# Reading a nanobody's grip on an acyl carrier protein

Let me start with Asp22. It sat in a loop of the target with Asp20 just before it and Asp24 just after: three acidic residues, each one apart, on a small exposed turn. Any binder landing here had to deal with that negative charge.

The target was acyl carrier protein from Arachnia, possibly one domain of it, a family whose members carry growing acyl chains. The binder was a nanobody. Both chains are numbered sequentially, not by an antibody scheme.

Target sequence: MDVEMVETALIDHLVETYLDGDKDGLTPETPLLELNILDSVEILSVVRFIHDRFGKAVPLTRVVPENFSTVRRIRDIILEGEEENR

Starting nanobody: QVQLVESGGGSVQPGESLRLSCQASGRVRGLFLMAWYRQAPGKQRELVARILSSGSAKYGDSAWGRFTISRDNTRNTVYLQMTSLNVEDTAVYYCNGYEGISDPVEGDELYWGRGTQVTVSS

Structure prediction before any mutation:
């Protein structure tokens, strides 16, 4: 998976699910938790999305707020497994 | 740069209403998200409500259906209508704004107001 494809899929999901289709202003660096675009319950929904969309099971030890603070951070979780699984 | 100025705070009795306003001024390029937070003495700052430029709103637990956030995009202003106030609503209320700019030169900007005091006492 390439970086841009993963970021685009994450942004599209967040926009459709939490932002009512409003894509303006969401970037890979947007502080999702600080701005309350995501809350701690919604992190679990993102983990399920990662599994359903990318076939990745996020380890429970990685399901912590700092790993879901931005699109870039979530992307890194997704791509981390590819490096190890090669 | 953008400045956020809150107004509308004050002292009221339990059960009364207040309407807070926050106007953004300066070089406003597009506030994707505006929000109200509050901080009571000895407590951590908490979200009251946030609203997107589209009008889509999300409320924190403290709002309990008593508060309504709205915005006027032509005036770059966000409002918080507070009803059925109680002593637990006593806090400094802060305006927050976020400009998410995908332009590689300018970048994202997060702004905070200085806050306005709301006091609810019998």
């Amino acid at each position: 998976m390439d970086v841009e494809m993963v970021e685009t899929a994450l942004i599209d999901h967040l926009v459709e699910t939490y932002l009512d289709g409003d894509k303006d202003g969401l970037t890979p660096e947007t502080p999702l938790l600080e701005l309350n675009i995501l809350d701690s319950v919604e992190i679990l929904s993102v983990v399920r999305f990662i599994h359903d969309r990318f076939g990745k099971a996020v380890p429970l030890t990685r399901v912590v707020p700092e790993n879901f603070s931005t699109v870039r951070r979530i992307r890194d979780i997704i791509l981390e497994g590819e490096e190890e699984n090669r | 740069q953008v400045q956020l100025v809150e107004s509308g705070g004050g002292s009221v009795q339990p059960g009364e209403s207040l309407r807070l306003s926050c106007q953004a001024s300066g070089r406003v390029r597009g506030l994707f998200l505006m929000a109200w937070y509050r901080q009571a003495p000895g407590k951590q700052r908490e979200l009251v409500a946030r609203i997107l430029s589209s009008g889509s709103a999300k409320y924190g637990d403290s709002a309990w259906g008593r508060f309504t956030i709205s915005r006027d995009n032509t005036r770059n202003t966000v409002y918080l209508q507070m009803t059925s106030l109680n002593v637990e609503d006593t806090a400094v209320y802060y305006c927050n704004g976020y400009e998410g700019i995908s332009d590689p030169v300018e970048g994202d900007e997060l702004y905070w107001g200085r806050g306005t005091q709301v006091t609810v006492s019998s």

Everything here was computed, not measured: a model predicted each structure, and its view of the interface decided whether binding was called stronger or weaker.

In the starting model, the nanobody's CDR2 faced the acidic loop, with Ser53 and Ser54 hydrogen-bonded to Asp22 and Ser56 to Asp20. Lys58 formed a salt bridge with the target's Asp39 and Glu42. In CDR1, Phe32 lay against Leu19, Asp22, Asp24 and Gly25, while Leu33 met Leu35 and Ile37. In CDR3, Tyr98 hydrogen-bonded to Thr30 and packed around it. Each round tested mutations on the incumbent, the best design so far.

## Arginine in place of Ser53

This round changed one CDR2 residue, putting arginine in place of Ser53. Once that mutation was in the sequence, predicted affinity was higher, and it became the incumbent. The serine's hydrogen bond to Asp22 gave way to a salt bridge with the same residue. A positive side chain probably suited this acidic loop better than a small neutral one.

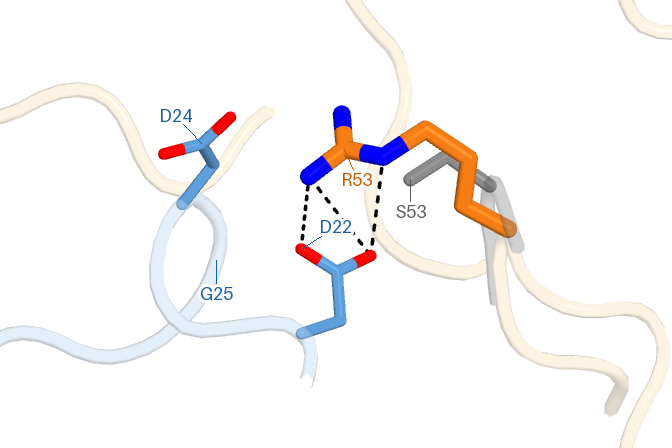
Arginine (orange) in place of Ser53 (gray) on the binder, with the target's Asp22, Asp24 and Gly25 in blue. Only one of the repeated predictions is pictured each time, with dashes for its possible hydrogen bonds; the text follows the consensus of the predictions, so the two can differ.

## Proline in place of Ser102, aspartate in place of Leu110

Both mutations were in CDR3. Change: proline in place of Ser102 and aspartate in place of Leu110. Effect on the binder's hold on the target: predicted looser, so the incumbent stayed. Ser102 had only grazed Thr27, and Leu110 had only brushed Glu34 and Leu35; neither replacement kept a steady contact. An acidic side chain near Glu34 may have been unwelcome, but the pair was not separated.

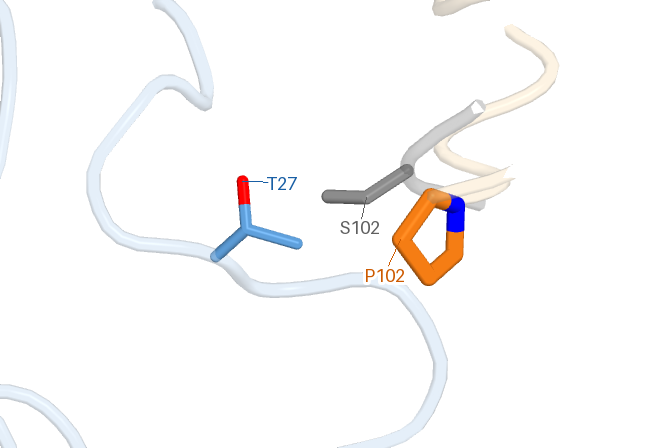
Proline in place of Ser102, with the target's Thr27.

## Arginine in place of Gly100, proline in place of Asp108

Again in CDR3: arginine in place of Gly100 with proline in place of Asp108 / the target: no effect predicted. The incumbent stayed. Arg100 packed against Gly25 and Thr27, where glycine had little to offer, but Asp108's hydrogen bond to Thr27 disappeared. The gain and the loss may have offset each other.

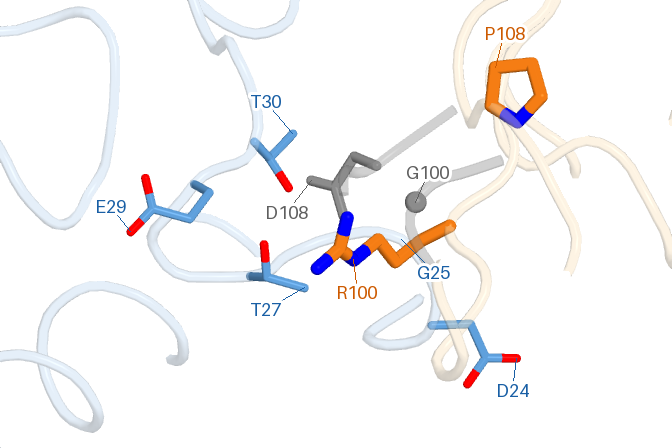
Arginine in place of Gly100 and proline in place of Asp108, with the target's Asp24, Gly25, Thr27, Glu29 and Thr30.

## Glutamine in place of Arg53, tyrosine in place of Asn96

Now, when it came to glutamine in place of Arg53 in CDR2 and tyrosine in place of Asn96 in CDR3, predicted binding to the target got much worse. The incumbent stayed. The model could not place this variant reliably, so there were no new contacts to read. Glutamine did give up the positive charge that had paired with Asp22, which may have contributed.

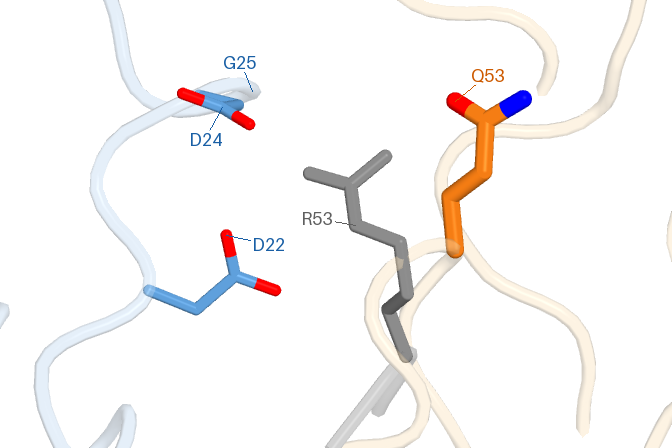
Glutamine in place of Arg53, with the target's Asp22, Asp24 and Gly25.

## Tyrosine in place of Arg50, phenylalanine in place of Leu110

With tyrosine introduced in place of Arg50 in CDR2 and phenylalanine in place of Leu110 in CDR3, binding to the target was predicted to weaken. The incumbent stayed. Arg50's hydrogen bond to the backbone of Asn36 became mere packing on that residue. Phe110 did touch more, reaching Pro31, Glu34 and Leu35, and Lys58 regained a hydrogen bond to Asn36's backbone. Elsewhere, Asp108 lost its bond to Thr27. Extra contact evidently did not make up for the losses.

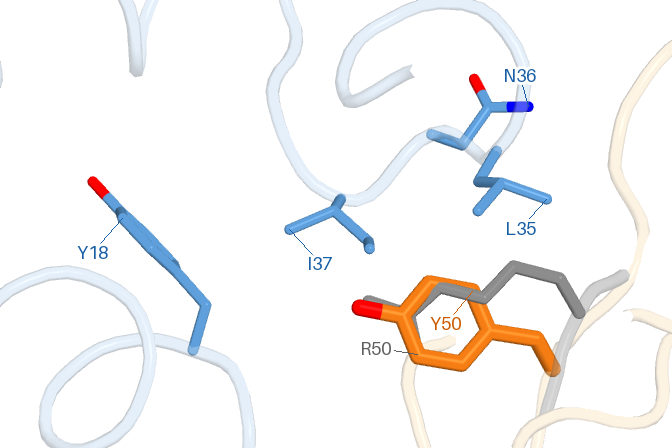
Tyrosine in place of Arg50, with the target's Tyr18, Leu35, Asn36 and Ile37.

## Lysine in place of Gly100, glycine in place of Asp108

The CDR3 variant with lysine in place of Gly100 and glycine in place of Asp108 looked like a better binder than the incumbent, by prediction, and replaced it. Lys100 packed on Gly25 and Thr27, much as arginine had, and Asp108's hydrogen bond was again lost. Leu110 now packed on Leu35, which may have helped. The contacts do not settle why this pair outdid arginine with proline.

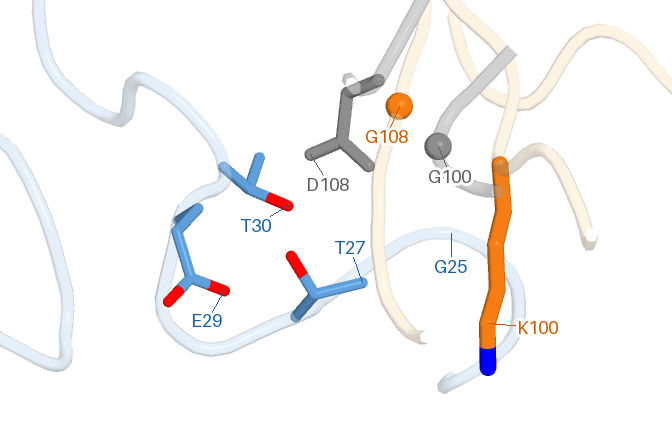
Lysine in place of Gly100 and glycine in place of Asp108, with the target's Gly25, Thr27, Glu29 and Thr30.

## Threonine in place of Ser56, isoleucine in place of Tyr98, valine in place of Leu110

Once threonine replaced Ser56 in CDR2, and isoleucine and valine replaced Tyr98 and Leu110 in CDR3, predicted affinity was far lower. The incumbent stayed. Thr56 kept the hydrogen bond to Asp20 and Val110 kept its packing on Leu35. Ile98, however, held only Leu35, losing the hydrogen bond to Thr30 and the packing on Thr30 and Pro31. Isoleucine has neither hydroxyl nor aromatic ring, a likely part of the trouble.

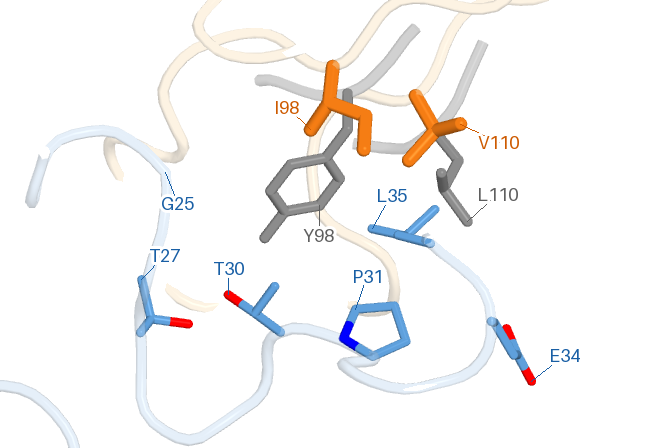
Isoleucine in place of Tyr98 and valine in place of Leu110, with the target's Gly25, Thr27, Thr30, Pro31, Glu34 and Leu35.

## Tryptophan in place of Leu33, proline in place of Ser54, arginine in place of Glu106

Change: tryptophan in place of Leu33 (CDR1), proline in place of Ser54 (CDR2) and arginine in place of Glu106 (CDR3). Effect on the binder's hold on the target: predicted much looser. The incumbent stayed. No trustworthy placement emerged, so the contacts cannot say which change mattered. Proline did remove the serine hydroxyl beside Asp20, and tryptophan is far bulkier than leucine; either might have hurt.

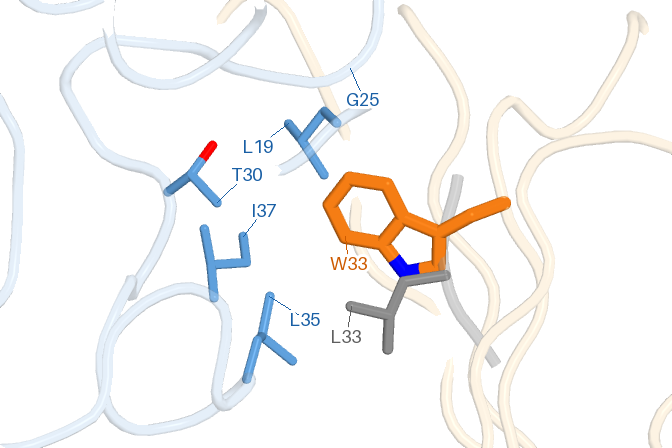
Tryptophan in place of Leu33, with the target's Leu19, Gly25, Thr30, Leu35 and Ile37.

## Leucine in place of Phe32, tyrosine in place of Leu33, arginine in place of Lys100

Leucine in place of Phe32 and tyrosine in place of Leu33, both in CDR1, with arginine in place of Lys100 in CDR3 / the target: strongly unfavorable, by prediction. The incumbent stayed. Phe32 had covered Leu19, Asp22 and Gly25; Leu32 kept only Gly25. Tyr33 packed on Leu35, Arg100 kept Thr27 but not Gly25, and Ser56 lost its bond to Asp20. The thinner contact fits the result without assigning blame.

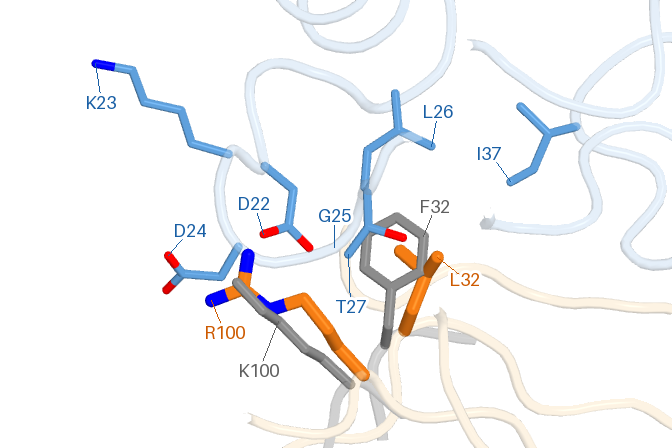
Arginine in place of Lys100 and leucine in place of Phe32, with the target's Asp22, Lys23, Asp24, Gly25, Leu26, Thr27 and Ile37.

## Lysine in place of Phe32, aspartate in place of Glu106, isoleucine in place of Leu110

Now, when it came to lysine in place of Phe32 in CDR1, with aspartate in place of Glu106 and isoleucine in place of Leu110 in CDR3, predicted binding got worse. The incumbent stayed. Lys32 gained a salt bridge with Asp22, but Arg53 lost its own. Two positive side chains may have competed for one acid. Asp106 gained a hydrogen bond from its backbone to Thr27, and Ile110 packed on Pro31 and Leu35, yet neither rescued the variant.

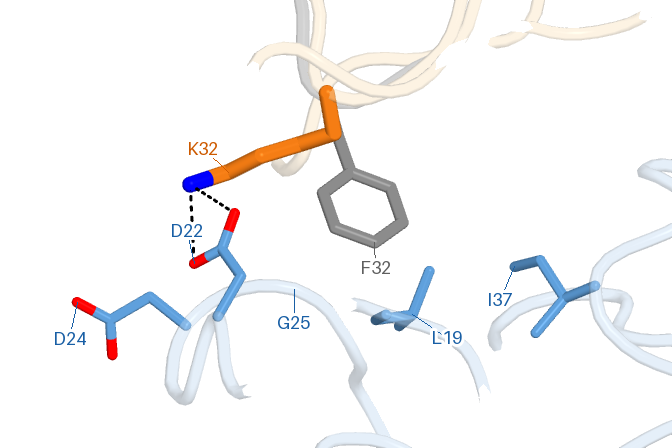
Lysine in place of Phe32, with the target's Leu19, Asp22, Asp24, Gly25 and Ile37.

## Tyrosine in place of Arg53, arginine in place of Leu110

With tyrosine introduced in place of Arg53 in CDR2 and arginine in place of Leu110 in CDR3, binding was predicted to weaken. The incumbent stayed. Tyr53 only skimmed Asp22, having no positive charge to pair with it. Arg110 hydrogen-bonded to Glu34's backbone and still packed on Leu35, but Ser54 lost Asp20 and Tyr98 lost its hydrogen bond to Thr30.

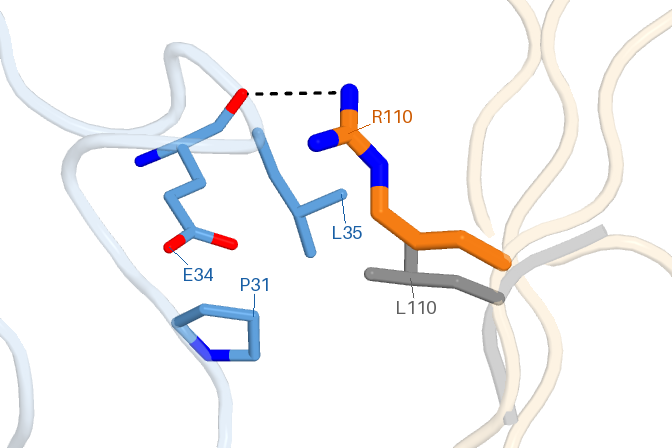
Arginine in place of Leu110, with the target's Pro31, Glu34 and Leu35.

## Valine in place of Phe32, valine in place of Leu110

The variant with valine in place of both Phe32 in CDR1 and Leu110 in CDR3 looked like a better binder than the incumbent, by prediction, and took its place. Val32 kept only Gly25 of the phenylalanine's contacts. Val110 packed on Pro31 as well as Leu35, and Leu33 settled on Ile37. That small greasy patch may have helped, though the contacts lost at position 32 leave the gain only partly explained.

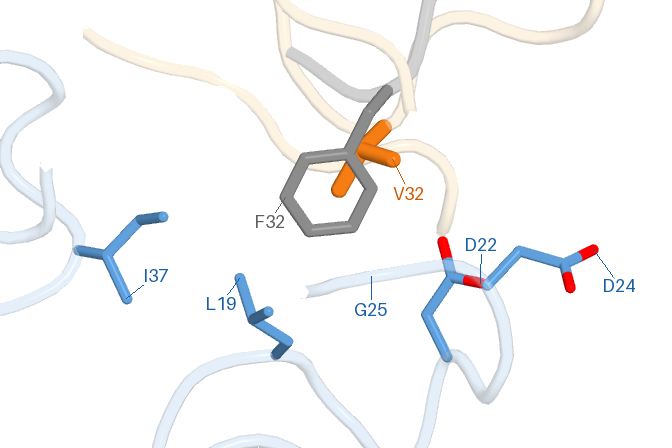
Valine in place of Phe32, with the target's Leu19, Asp22, Asp24, Gly25 and Ile37.

## Tyrosine in place of Leu52, arginine in place of Asn96, phenylalanine in place of Tyr98

Once tyrosine replaced Leu52 in CDR2, and arginine and phenylalanine replaced Asn96 and Tyr98 in CDR3, predicted affinity was far lower. The incumbent stayed. In its model, Tyr98 hydrogen-bonded to both Thr30 and Gly25's backbone; the variant had no dependable placement to compare. Phenylalanine keeps the ring but not the hydroxyl, so lost hydrogen bonding is one plausible cause among three changes.

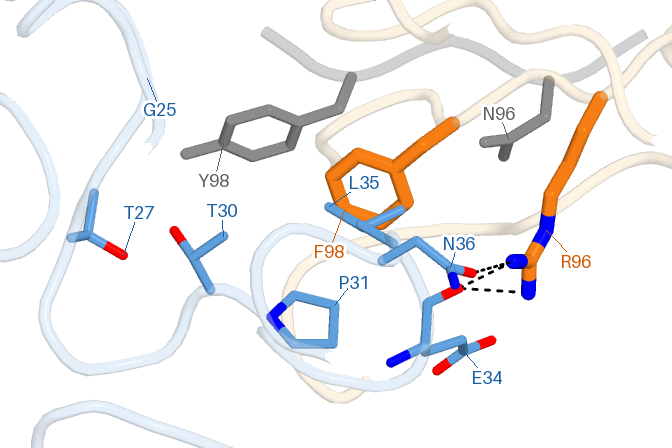
Phenylalanine in place of Tyr98 and arginine in place of Asn96, with the target's Gly25, Thr27, Thr30, Pro31, Glu34, Leu35 and Asn36.

## Threonine in place of Ser54, glycine in place of Val110

Change: threonine in place of Ser54 in CDR2 and glycine in place of Val110 in CDR3. Effect on the binder's hold on the target: predicted much looser. The incumbent stayed. Once more the model gave no reliable placement. Glycine has no side chain to cover Pro31 and Leu35, a possible reason, while threonine's share remains unknown.

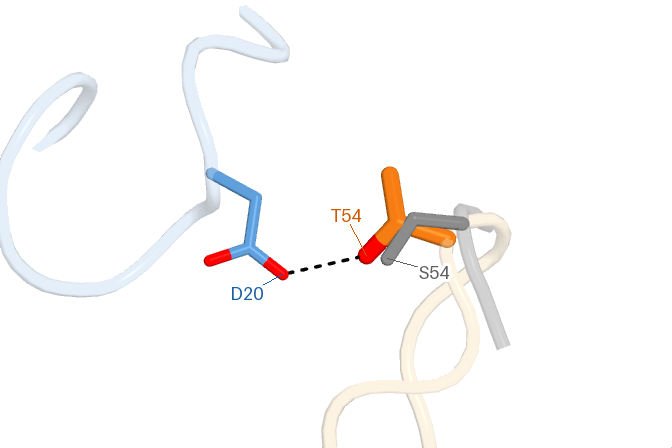
Threonine in place of Ser54, with the target's Asp20.

## Proline in place of Gly108

A single CDR3 mutation, proline in place of Gly108 / the target: no effect predicted. The incumbent stayed. Pro108 packed on Glu29 and Thr30, where glycine had barely reached Thr27; Leu52 also met Asp20, and Tyr98 met Gly25. Why these added contacts brought no predicted gain is not clear from the model.

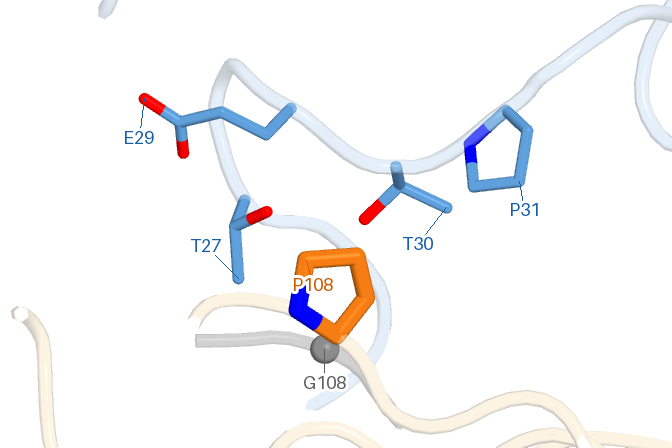
Proline in place of Gly108, with the target's Thr27, Glu29, Thr30 and Pro31.

## Glutamate in place of Ser54, methionine in place of Tyr98

Now, when it came to glutamate in place of Ser54 in CDR2 and methionine in place of Tyr98 in CDR3, predicted binding got much worse. The incumbent stayed. Glu54 hardly met Asp20, as expected of two like charges. Met98 kept Leu35 but lost the hydrogen bonds to Thr30 and Gly25's backbone. Arg53 gained a salt bridge with Asp24, which was not enough.

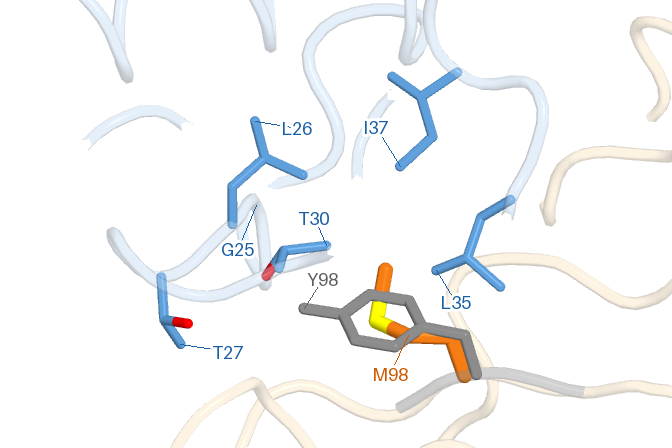
Methionine in place of Tyr98, with the target's Gly25, Leu26, Thr27, Thr30, Leu35 and Ile37.

## Glutamine in place of Ser54, valine in place of Tyr98

With glutamine introduced in place of Ser54 in CDR2 and valine in place of Tyr98 in CDR3, binding was predicted to weaken greatly. The incumbent stayed. Gln54 still packed on Asp20 but lost the hydrogen bond. Val98 held only Leu35, and nonpolar valine could not replace tyrosine's hydrogen bonds. Leu33, Lys100 and Val110 each lost contacts too.

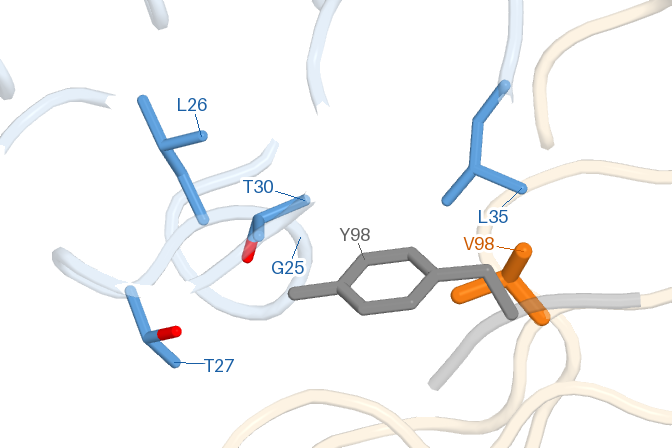
Valine in place of Tyr98, with the target's Gly25, Leu26, Thr27, Thr30 and Leu35.

## Proline in place of Val105, threonine in place of Gly107, proline in place of Gly108

The CDR3 variant with proline in place of Val105, threonine in place of Gly107 and proline in place of Gly108 looked like a better binder than the incumbent, by prediction, and replaced it. Pro108 packed on Thr27, Glu29, Thr30 and Pro31. Pro105 touched nothing steadily, and Thr107 only grazed Thr27. Since Pro108 alone had made no predicted difference, the benefit seems to have needed its companions, in a way the contacts do not show.

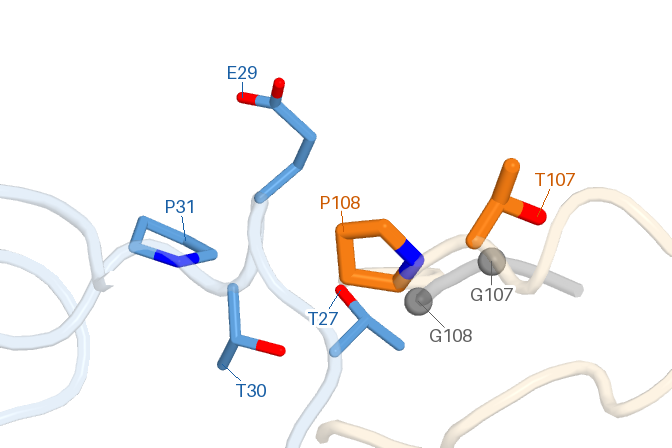
Proline in place of Gly108 and threonine in place of Gly107, with the target's Thr27, Glu29, Thr30 and Pro31.

## Tyrosine in place of Arg53, glutamine in place of Tyr98

Once tyrosine replaced Arg53 in CDR2 and glutamine replaced Tyr98 in CDR3, predicted affinity was far lower. The incumbent stayed. Tyr53 again only skimmed Asp22. Gln98 kept the hydrogen bond to Gly25's backbone and the packing on Leu35, but lost Thr30 entirely. Ile101 gained a backbone-to-backbone hydrogen bond with Asp24, without rescuing the variant. Losing both arginine's charge and tyrosine's ring probably hurt.

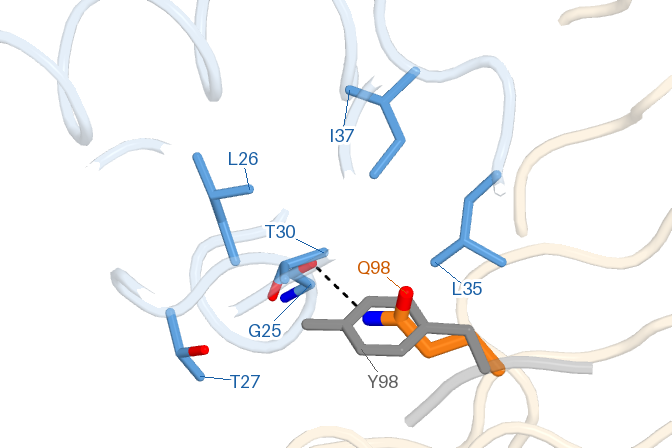
Glutamine in place of Tyr98, with the target's Gly25, Leu26, Thr27, Thr30, Leu35 and Ile37.

## The design left standing

The last incumbent was the one with Pro105, Thr107 and Pro108, which also carried Val32, Arg53, Lys100 and Val110. It was predicted to bind far better than the starting nanobody, with a confidently modelled interface.

Final nanobody: QVQLVESGGGSVQPGESLRLSCQASGRVRGLVLMAWYRQAPGKQRELVARILRSGSAKYGDSAWGRFTISRDNTRNTVYLQMTSLNVEDTAVYYCNGYEKISDPPETPEVYWGRGTQVTVSS

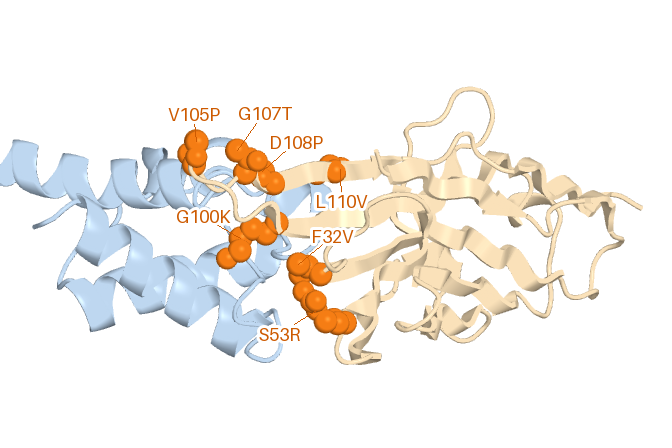
The whole final complex, target pale blue and binder pale orange, with side chains that differ from the start as orange spheres.

## What this target wants from a binder

The predictions favor a positive side chain facing the acidic loop. Arginine at position 53 is the clearest lesson, because it was tested alone: it pairs with Asp22. Glutamine and tyrosine there fared worse, though always alongside other mutations. Next to it, Ser54 suits Asp20 as a small hydroxyl residue; proline, threonine, glutamate and glutamine all came out far worse, again in company.

Tyrosine at 98 looks like the center of CDR3's grip, bonding to Thr30 and Gly25's backbone while packing on Leu35. Isoleucine, phenylalanine, methionine, valine and glutamine each appeared in much weaker variants, so the predictions favor keeping both ring and hydroxyl, though none was tested alone.

Position 110 wants a compact greasy side chain against Pro31 and Leu35. Valine served well with Val32, while variants with aspartate, glycine, arginine, phenylalanine or isoleucine there did worse. At 33, leucine suits Leu35 and Ile37; the variants with tryptophan or tyrosine fell far behind. At 32, valine was in a winning pair, while leucine and lysine were in losing sets.

Lysine at 100 and proline at 108 add cover near Thr27, but their benefit depended on, or was never separated from, their partners. Arg50 and Lys58 deserve keeping for their polar hold on Asn36, with Lys58 also pairing with Asp39 and Glu42; only Arg50 was ever changed, and not alone.

What to avoid, then, is acidic side chains facing Asp20 or Glu34, a second positive charge competing for Asp22, and trading Tyr98 for anything that merely fills space. More contacts did not always mean stronger predicted binding, and only an experiment could show whether any of these designs binds.